Researcher: The target is R-phycoerythrin subunit beta (CpeB) from Prochlorococcus marinus subsp. pastoris: MTVSKSNQILSNDRDLENISNKNIEDIKEFINTANSRLDAIDSITNNSHAIAADAVTAMICENQDSVNTKISLDTTNKMSVCLRDGEIILRIVSYLLISDDESVLSKNCLKDLKNTYLALGVPLKNAIRVFELMRDATISDLKSTVNSMKGEKEFLSDLISNTEFQFERIINLLR

The starting binder is a nanobody: QLQLVESGGGLVQPGGSLRLSCEASGSTFSSYTMAWYRQAPGKQRELVAWILSDGLTHYADSVKGRFTISRDNAKNTVYLQMNSLRPEDTAIYYCAAGTWEGFETYVHWGKGTPVTVSS

Predicted complex (target, then binder):
């Protein structure tokens, strides 16, 4: 949680007579904006399974040329890895959007992702596409959540840019 | 069993419009990825468009700007609005639903609705 804006407001008004209704309204608006930003990020976590499942399903639809109702067992096994990892990645992204603690990325859980997928026979092209779809669906979820909110929404652009940045870092692990 | 029923196909002149509908059975429609595919005679079935449960859409390059996929979760229905139709759009159009159960993914198909674009 950042306190820099609230500190600026308070440090500009050291005279108690000048702690005006305007400064109180500025602090109130800052708090409302921070709550709205946290609610939007929380939606990613709450929807993480649906976002990942949609991304895997859409990638399969893009490559499907069969009339079979059930996807082949080999494809299902490979994509279930992407679905499981996708949910984990969405939780990591949510954490990164809330904090600047990037140590979660430097641990072994994502370090060898490319080699793990190669060893399991997961096509990297398909995994990259799933993570790209997850990025797009996450941004769509953020937009939908924020557009339903009242008040100032300037944080949406920054949130989208940060989401794109975090996903690009993760996708580059597969490149 | 999930069932998908397409309607709205027919014969139309080039430049015309058609709206395809696909009604799905099942109470979990709002969680499905829905798609339209088409198969022209002698060709492989190809994706036309998909729409995610949250409304995010994707289109094949050949139909982008002319076709619009949409969904009405209250009616368990997905639509394909096809404008500026061309003879190369002639095909059987299939509705598809991507569903999942745990970590298994399924694609369910409709029986198709024919679209013919000719003078």
């Amino acid at each position: 949680m950042t306190v820099s804006k609230s500190n600026q407001i308070l440090s500009n008004d050291r005279d108690l007579e000048n702690i005006s209704n305007k400064n109180i309204e500025d602090i109130k608006e800052f708090i409302n904006t921070a709550n709205s930003r946290l609610d939007a990020i929380d939606s990613i976590t709450n929807n993480s399974h649906a976002i990942a499942a949609d991304a895997v399903t859409a990638m399969i639809c893009e490559n499907q040329d069969s009339v079979n109702t059930k996807i082949s067992l080999d494809t299902t096994n490979k994509m279930s890895v992407c679905l499981r990892d996708g949910e984990i990645i969405l939780r990591i992204v949510s954490y990164l959007l809330i904090s600047d603690d990037e140590s979660v990325l430097s641990k072994n859980c994502l370090k060898d992702l490319k080699n793990t997928y190669l060893a399991l026979g997961v096509p990297l092209k398909n995994a990259i596409r799933v993570f790209e779809l997850m990025r797009d669906a996450t941004i769509s979820d953020l937009k939908s959540t924020v557009n339903s909110m009242k008040g100032e929404k300037e944080f949406l652009s920054d949130l989208i840019s940060n989401t794109e940045f975090q996903f690009e870092r993760i996708i580059n692990l597969l490149r | 069993q999930l069932q998908l029923v397409e309607s709205g196909g027919g014969l139309v002149q080039p430049g015309g419009s058609l709206r395809l509908s696909c009604e799905a059975s099942g109470s979990t429609f709002s969680s499905y990825t829905m798609a339209w595919y088409r198969q022209a005679p002698g060709k492989q079935r190809e994706l036309v468009a998909w729409i995610l449960s949250d409304g995010l859409t994707h289109y094949a390059d050949s139909v982008k700007g002319r076709f619009t996929i949409s969904r009405d979760n209250a009616k368990n229905t997905v639509y394909l609005q096809m404008n500026s139709l061309r003879p190369e759009d002639t095909a059987i159009y299939y509705c598809a639903a991507g569903t999942w159960e745990g970590f298994e993914t399924y694609v369910h198909w409709g029986k198709g609705t024919p679209v013919t674009v000719s003078s």

How does it sit?

Modeller: The structures and binding changes here are computed predictions, not observations. Numbering runs sequentially along each chain, without an antibody scheme.

The binder's CDR1 and CDR2 meet the target helix carrying Asp54, Thr57 and Glu62, and CDR2 also reaches target Leu133 to Ser140. CDR3 and the framework lie along a target loop at Val67, Thr69 and Lys70.

Researcher: Binder Thr33 hydrogen-bonds to target Asp54 and rests against Thr57. Which way does affinity move with asparagine in place of Thr33?

Modeller: Downward, in the prediction, so the start remains our reference. The mutant cannot be placed reliably, leaving no trustworthy contacts to explain why.

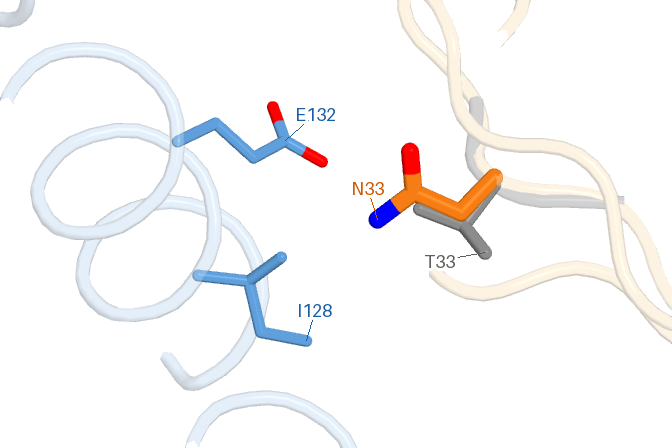
Asparagine (orange) in place of Thr33 (gray, old binder overlaid on the new pose), with target Ile128 and Glu132 in blue. The close-ups each come from a single predicted structure, whose polar contacts are dashed; the description keeps to bonds found in a majority of the models.

Researcher: Binder His58 only grazes target Glu62 and Arg129. Is asparagine in place of His58 an improvement?

Modeller: Yes, a predicted improvement, and this becomes the reference. Asn58 hydrogen-bonds to target Glu62, so the shorter amide probably meets that carboxylate better than the ring does.

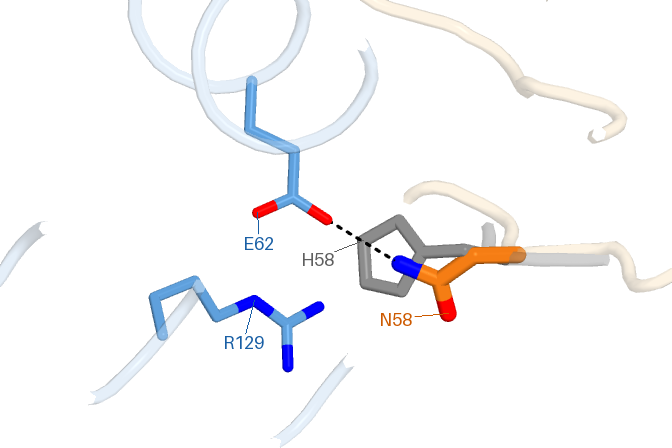
Asparagine in place of His58, with target Glu62 and Arg129.

Researcher: Binder Trp50 covers target Ala58, Glu62 and Leu133, hydrogen-bonding to Glu62. Binder Thr105 touches target Ile60 and Ile71, pairing backbones with the latter. Does tyrosine in place of Trp50, with asparagine in place of Thr105, reduce affinity?

Modeller: Yes, it reduces predicted affinity, so neither is kept. Tyr50 retains the hydrogen bond but loses target Leu133, while Asn105 stays against both isoleucines and bonds to target Thr57 instead. Either the smaller ring or an amide beside nonpolar side chains could be responsible.

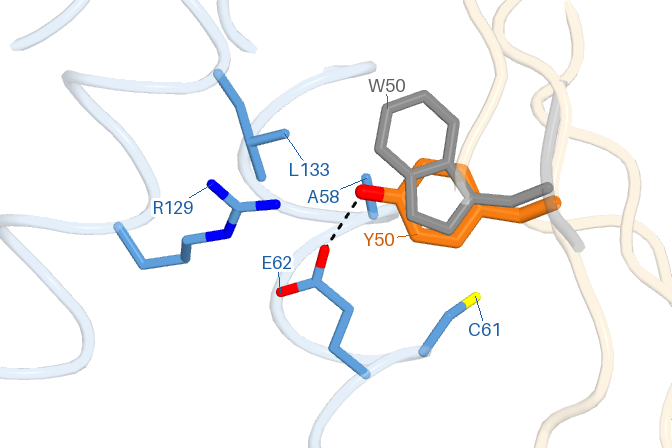
Tyrosine in place of Trp50, with target Ala58, Glu62 and Leu133.

Researcher: Beside binder Thr105, Tyr106 lies against target Lys70. Is valine in place of Thr105, with tryptophan in place of Tyr106, beneficial, detrimental or neutral?

Modeller: Beneficial, as modelled, and both enter the reference. Val105 contacts target Ile60 and Ile71, without the backbone bond, and Trp106 lies on target Lys70. Valine may suit the isoleucines, and a broader ring the lysine's hydrocarbon stem, but their contributions cannot be separated.

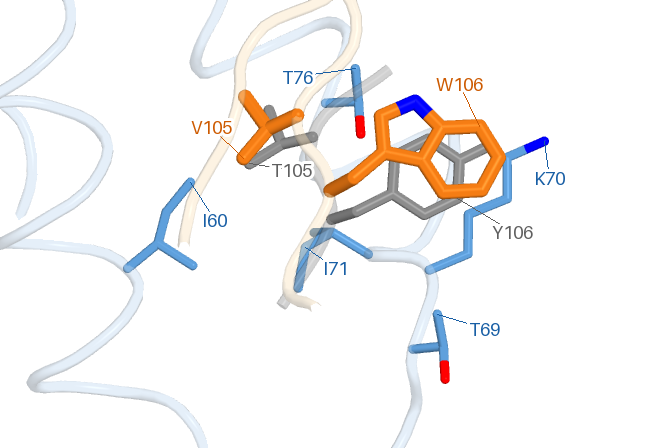
Valine in place of Thr105 and tryptophan in place of Tyr106, with target Ile60, Lys70 and Ile71.

Researcher: Binder Trp100 nestles among target Ala53, Val56, Met79, Ser80 and Leu83, hydrogen-bonding to Thr57 and Ala53's backbone. Would you estimate that leucine in place of Trp100 strengthens, weakens or preserves binding?

Modeller: Preserves it, by this prediction, so tryptophan stays. Leu100 keeps only target Ala53 and Leu83 from that patch, but both it and binder Phe103 now reach target Leu73, which may compensate.

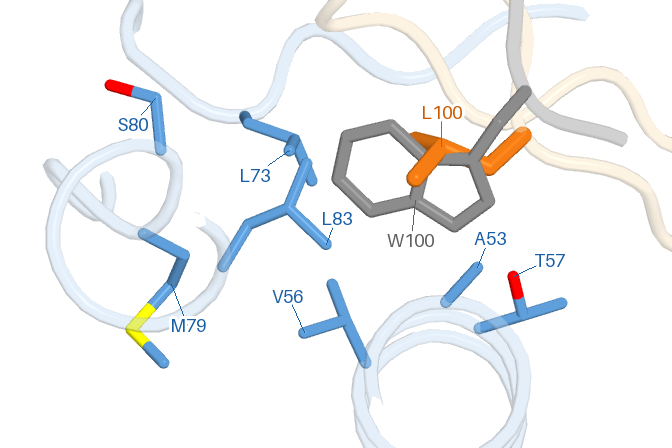
Leucine in place of Trp100, with target Ala53, Leu73, Met79 and Leu83.

Researcher: Binder Gly98 hardly reaches target Thr57. In which direction does valine in place of Gly98 push binding?

Modeller: Nowhere; computed binding stays put, as does the reference. Val98 meets target Thr57 and Cys61, but binder Thr33 and Tyr37 lose contacts, perhaps cancelling the gain.

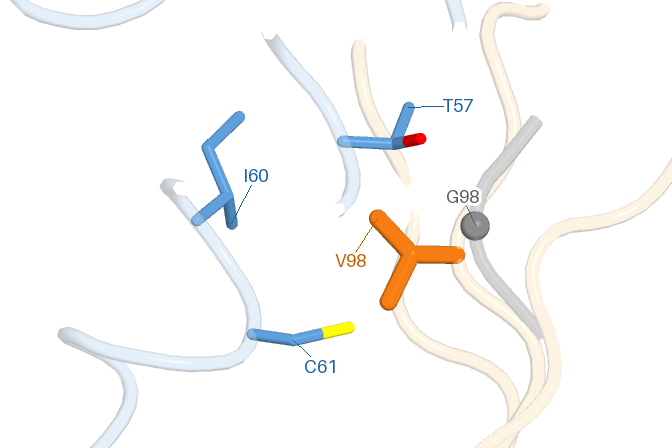
Valine in place of Gly98, with target Thr57, Ile60 and Cys61.

Researcher: Which way does affinity move with alanine in place of that same Gly98?

Modeller: It is predicted to hold level, so alanine is not adopted. Ala98 touches target Thr57, while binder Thr33 switches its hydrogen bond from target Asp54 to Thr57. Binder Ser53 loses its backbone bond to target Asp54, making this apparently an even trade.

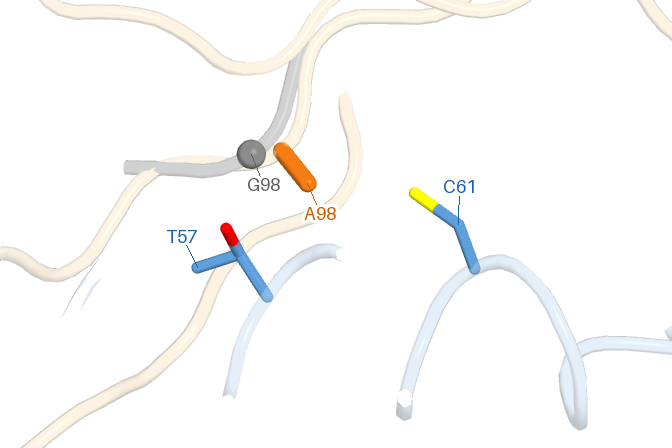
Alanine in place of Gly98, with target Thr57 and Cys61.

Researcher: Does threonine in place of Gly98 represent an improvement?

Modeller: Yes, modelled binding improves, making this the reference. Thr98 also rests on target Thr57, with neighbouring shifts much like alanine's. Since similarly sized valine gives no gain, the hydroxyl may matter, though the contacts do not show how.

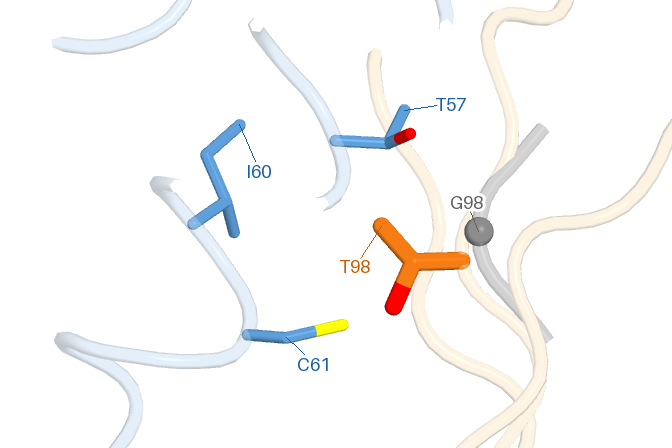
Threonine in place of Gly98, with target Thr57, Ile60 and Cys61.

Researcher: Binder Ser53 hydrogen-bonds to target Asp54. The binder's own Asp54 sits near that like charge and bonds to target Ser140. Does lysine in place of Ser53, with isoleucine in place of Asp54, reduce affinity?

Modeller: No, predicted affinity is unchanged, and the reference stands. Lys53 leans on target Asp54, and Ile54 on target Ala137. Relief from repulsion may be offset by the lost hydrogen bonds.

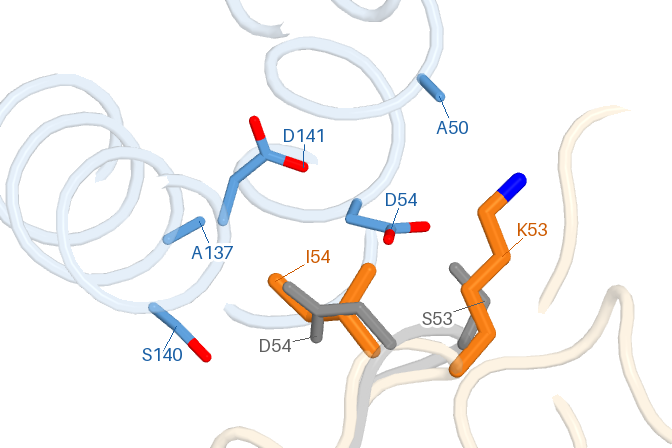
Lysine in place of Ser53 and isoleucine in place of binder Asp54, with target Asp54, Ala137 and Ser140.

Researcher: Binder Trp106 touches target Thr69 and Lys70. Choose a label for phenylalanine in place of Trp106, with leucine in place of binder Asp54: beneficial, detrimental or neutral.

Modeller: Neutral, as computed, so the pair is set aside. Leu54 reaches target Ala50 and Ile51, and its backbone bonds to target Asp54. Phe106 keeps target Lys70 but loses Thr69. A gain at one site could mask a loss at the other.

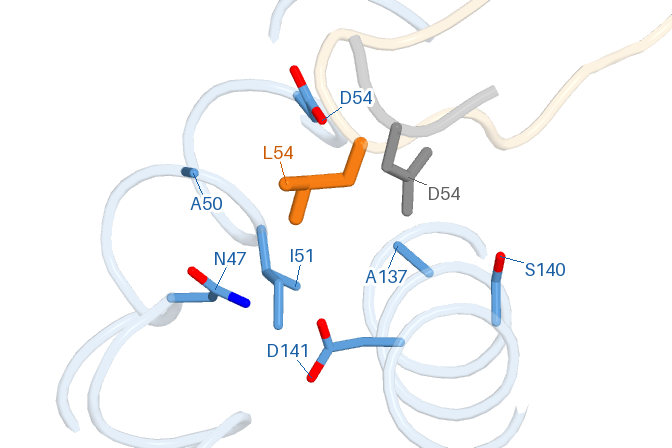
Leucine in place of binder Asp54, with target Ala50, Ile51 and Asp54.

Researcher: Binder Thr33 now bonds to target Thr57, and binder Leu52 adjoins target Asp54. What is your estimate for leucine in place of Thr33, with tyrosine in place of Leu52?

Modeller: Much weaker predicted binding, so both are dropped. No dependable bound arrangement emerges. The larger side chains may crowd the helix, but neither can be blamed individually.

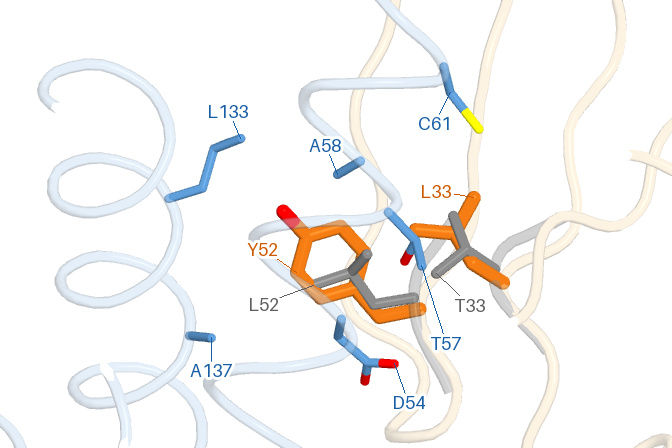
Leucine in place of Thr33 and tyrosine in place of Leu52, with target Asp54, Thr57 and Ala58.

Researcher: Binder Phe103 just brushes target Thr76. In which direction does asparagine in place of Phe103, with leucine again in place of binder Asp54, push binding?

Modeller: Slightly upward, in the prediction, and both join the reference. Asn103 remains peripheral. Leu54 contacts target Asn47, Ala50 and Ile51, and its backbone bonds to target Asp54. Exchanging repulsion for packing plausibly helps, though neither mutation appears alone.

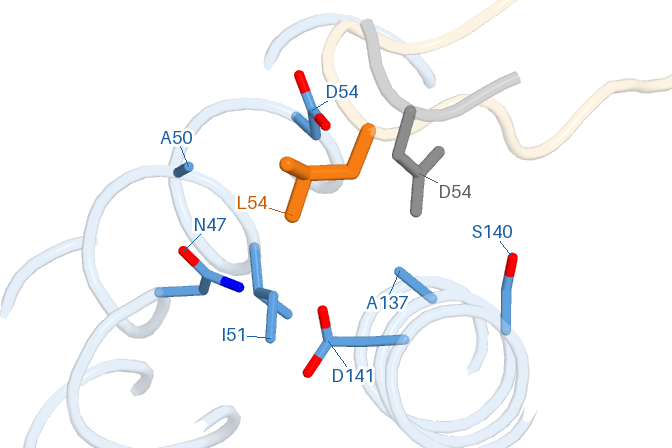
Leucine in place of binder Asp54, with target Asn47, Ala50, Ile51 and Asp54.

Researcher: Binder Ser53 bonds to target Asp54 through side chain and backbone. Binder Val107 touches target Ile71 and pairs backbones with Thr69. Where does affinity move with tyrosine in place of Ser53 and asparagine in place of Val107?

Modeller: Downward, as modelled, so the reference holds. Both backbone bonds survive, but Tyr53 lacks serine's side-chain bond, and Asn107 leaves target Ile71 for Gln64. Either loss could explain the decline.

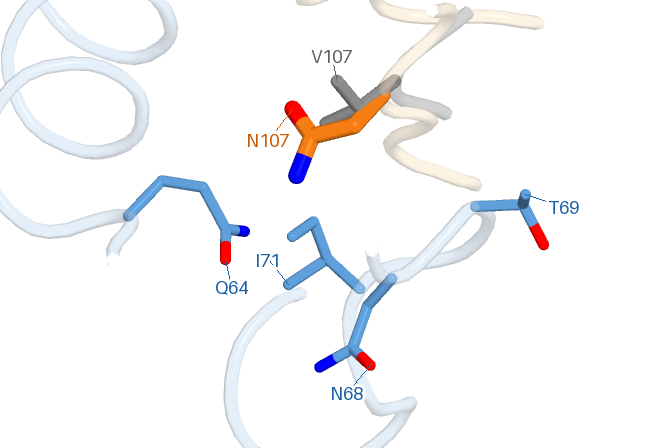
Asparagine in place of Val107, with target Gln64, Thr69 and Ile71.

Researcher: Binder Glu104 forms a salt bridge with target Lys70. Is leucine in place of Glu104 an improvement?

Modeller: No, predicted binding is neither better nor worse, and glutamate stays. Leu104 merely skims target Leu73 and Thr76. The salt bridge may contribute little, as is common when water competes for the charges.

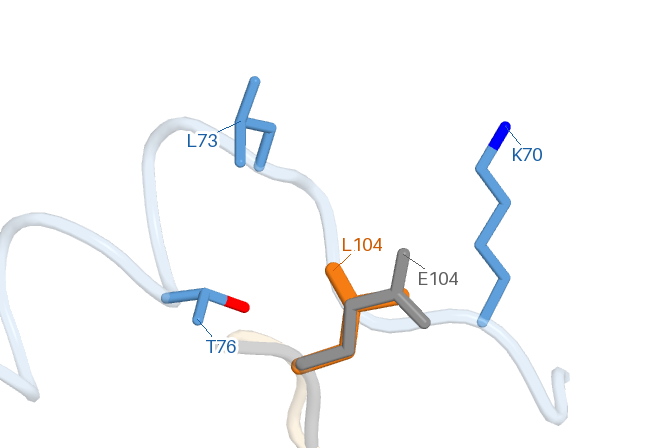
Leucine in place of Glu104, with target Lys70, Leu73 and Thr76.

Researcher: Which design ranks highest overall?

Modeller: The one carrying Leu54, Asn58, Thr98, Asn103, Val105 and Trp106. Its interface is confidently modelled, and it is predicted to bind far better than the start: QLQLVESGGGLVQPGGSLRLSCEASGSTFSSYTMAWYRQAPGKQRELVAWILSLGLTNYADSVKGRFTISRDNAKNTVYLQMNSLRPEDTAIYYCAATTWEGNEVWVHWGKGTPVTVSS

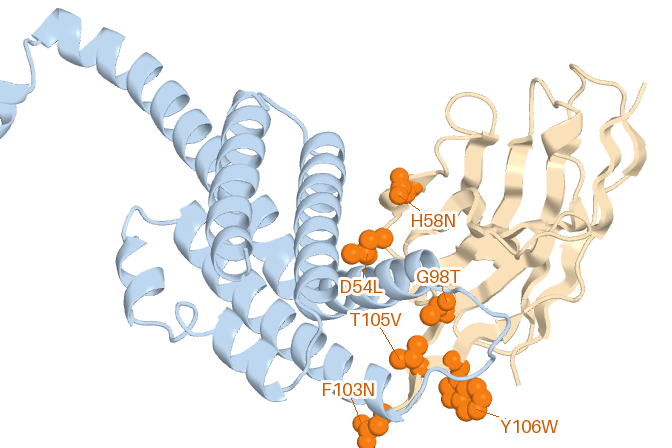
The final complex, with the target pale blue, the binder pale orange and side chains that differ from the start as orange spheres.

Researcher: What does this target want from a binder?

Modeller: Along the helix, the predictions favor small polar binder residues, Thr33, Ser53 and Thr98, facing target Asp54 and Thr57. Binder Trp50 spans target Ala58, Glu62 and Leu133, and asparagine is preferred to histidine at binder position 58. More tentatively, leucine suits binder position 54 better than an acid.

Along the target loop, they favor backbone pairing supported by nonpolar side chains: binder Val105 and Val107 against target Ile71, and an aromatic ring at 106 over target Lys70. Binder positions 100 and 104 each tolerate leucine.

They argue against asparagine at binder position 33. From paired mutations only, they also discourage added bulk at 33 and 52, tyrosine at 50 or 53, and asparagine at 105 or 107.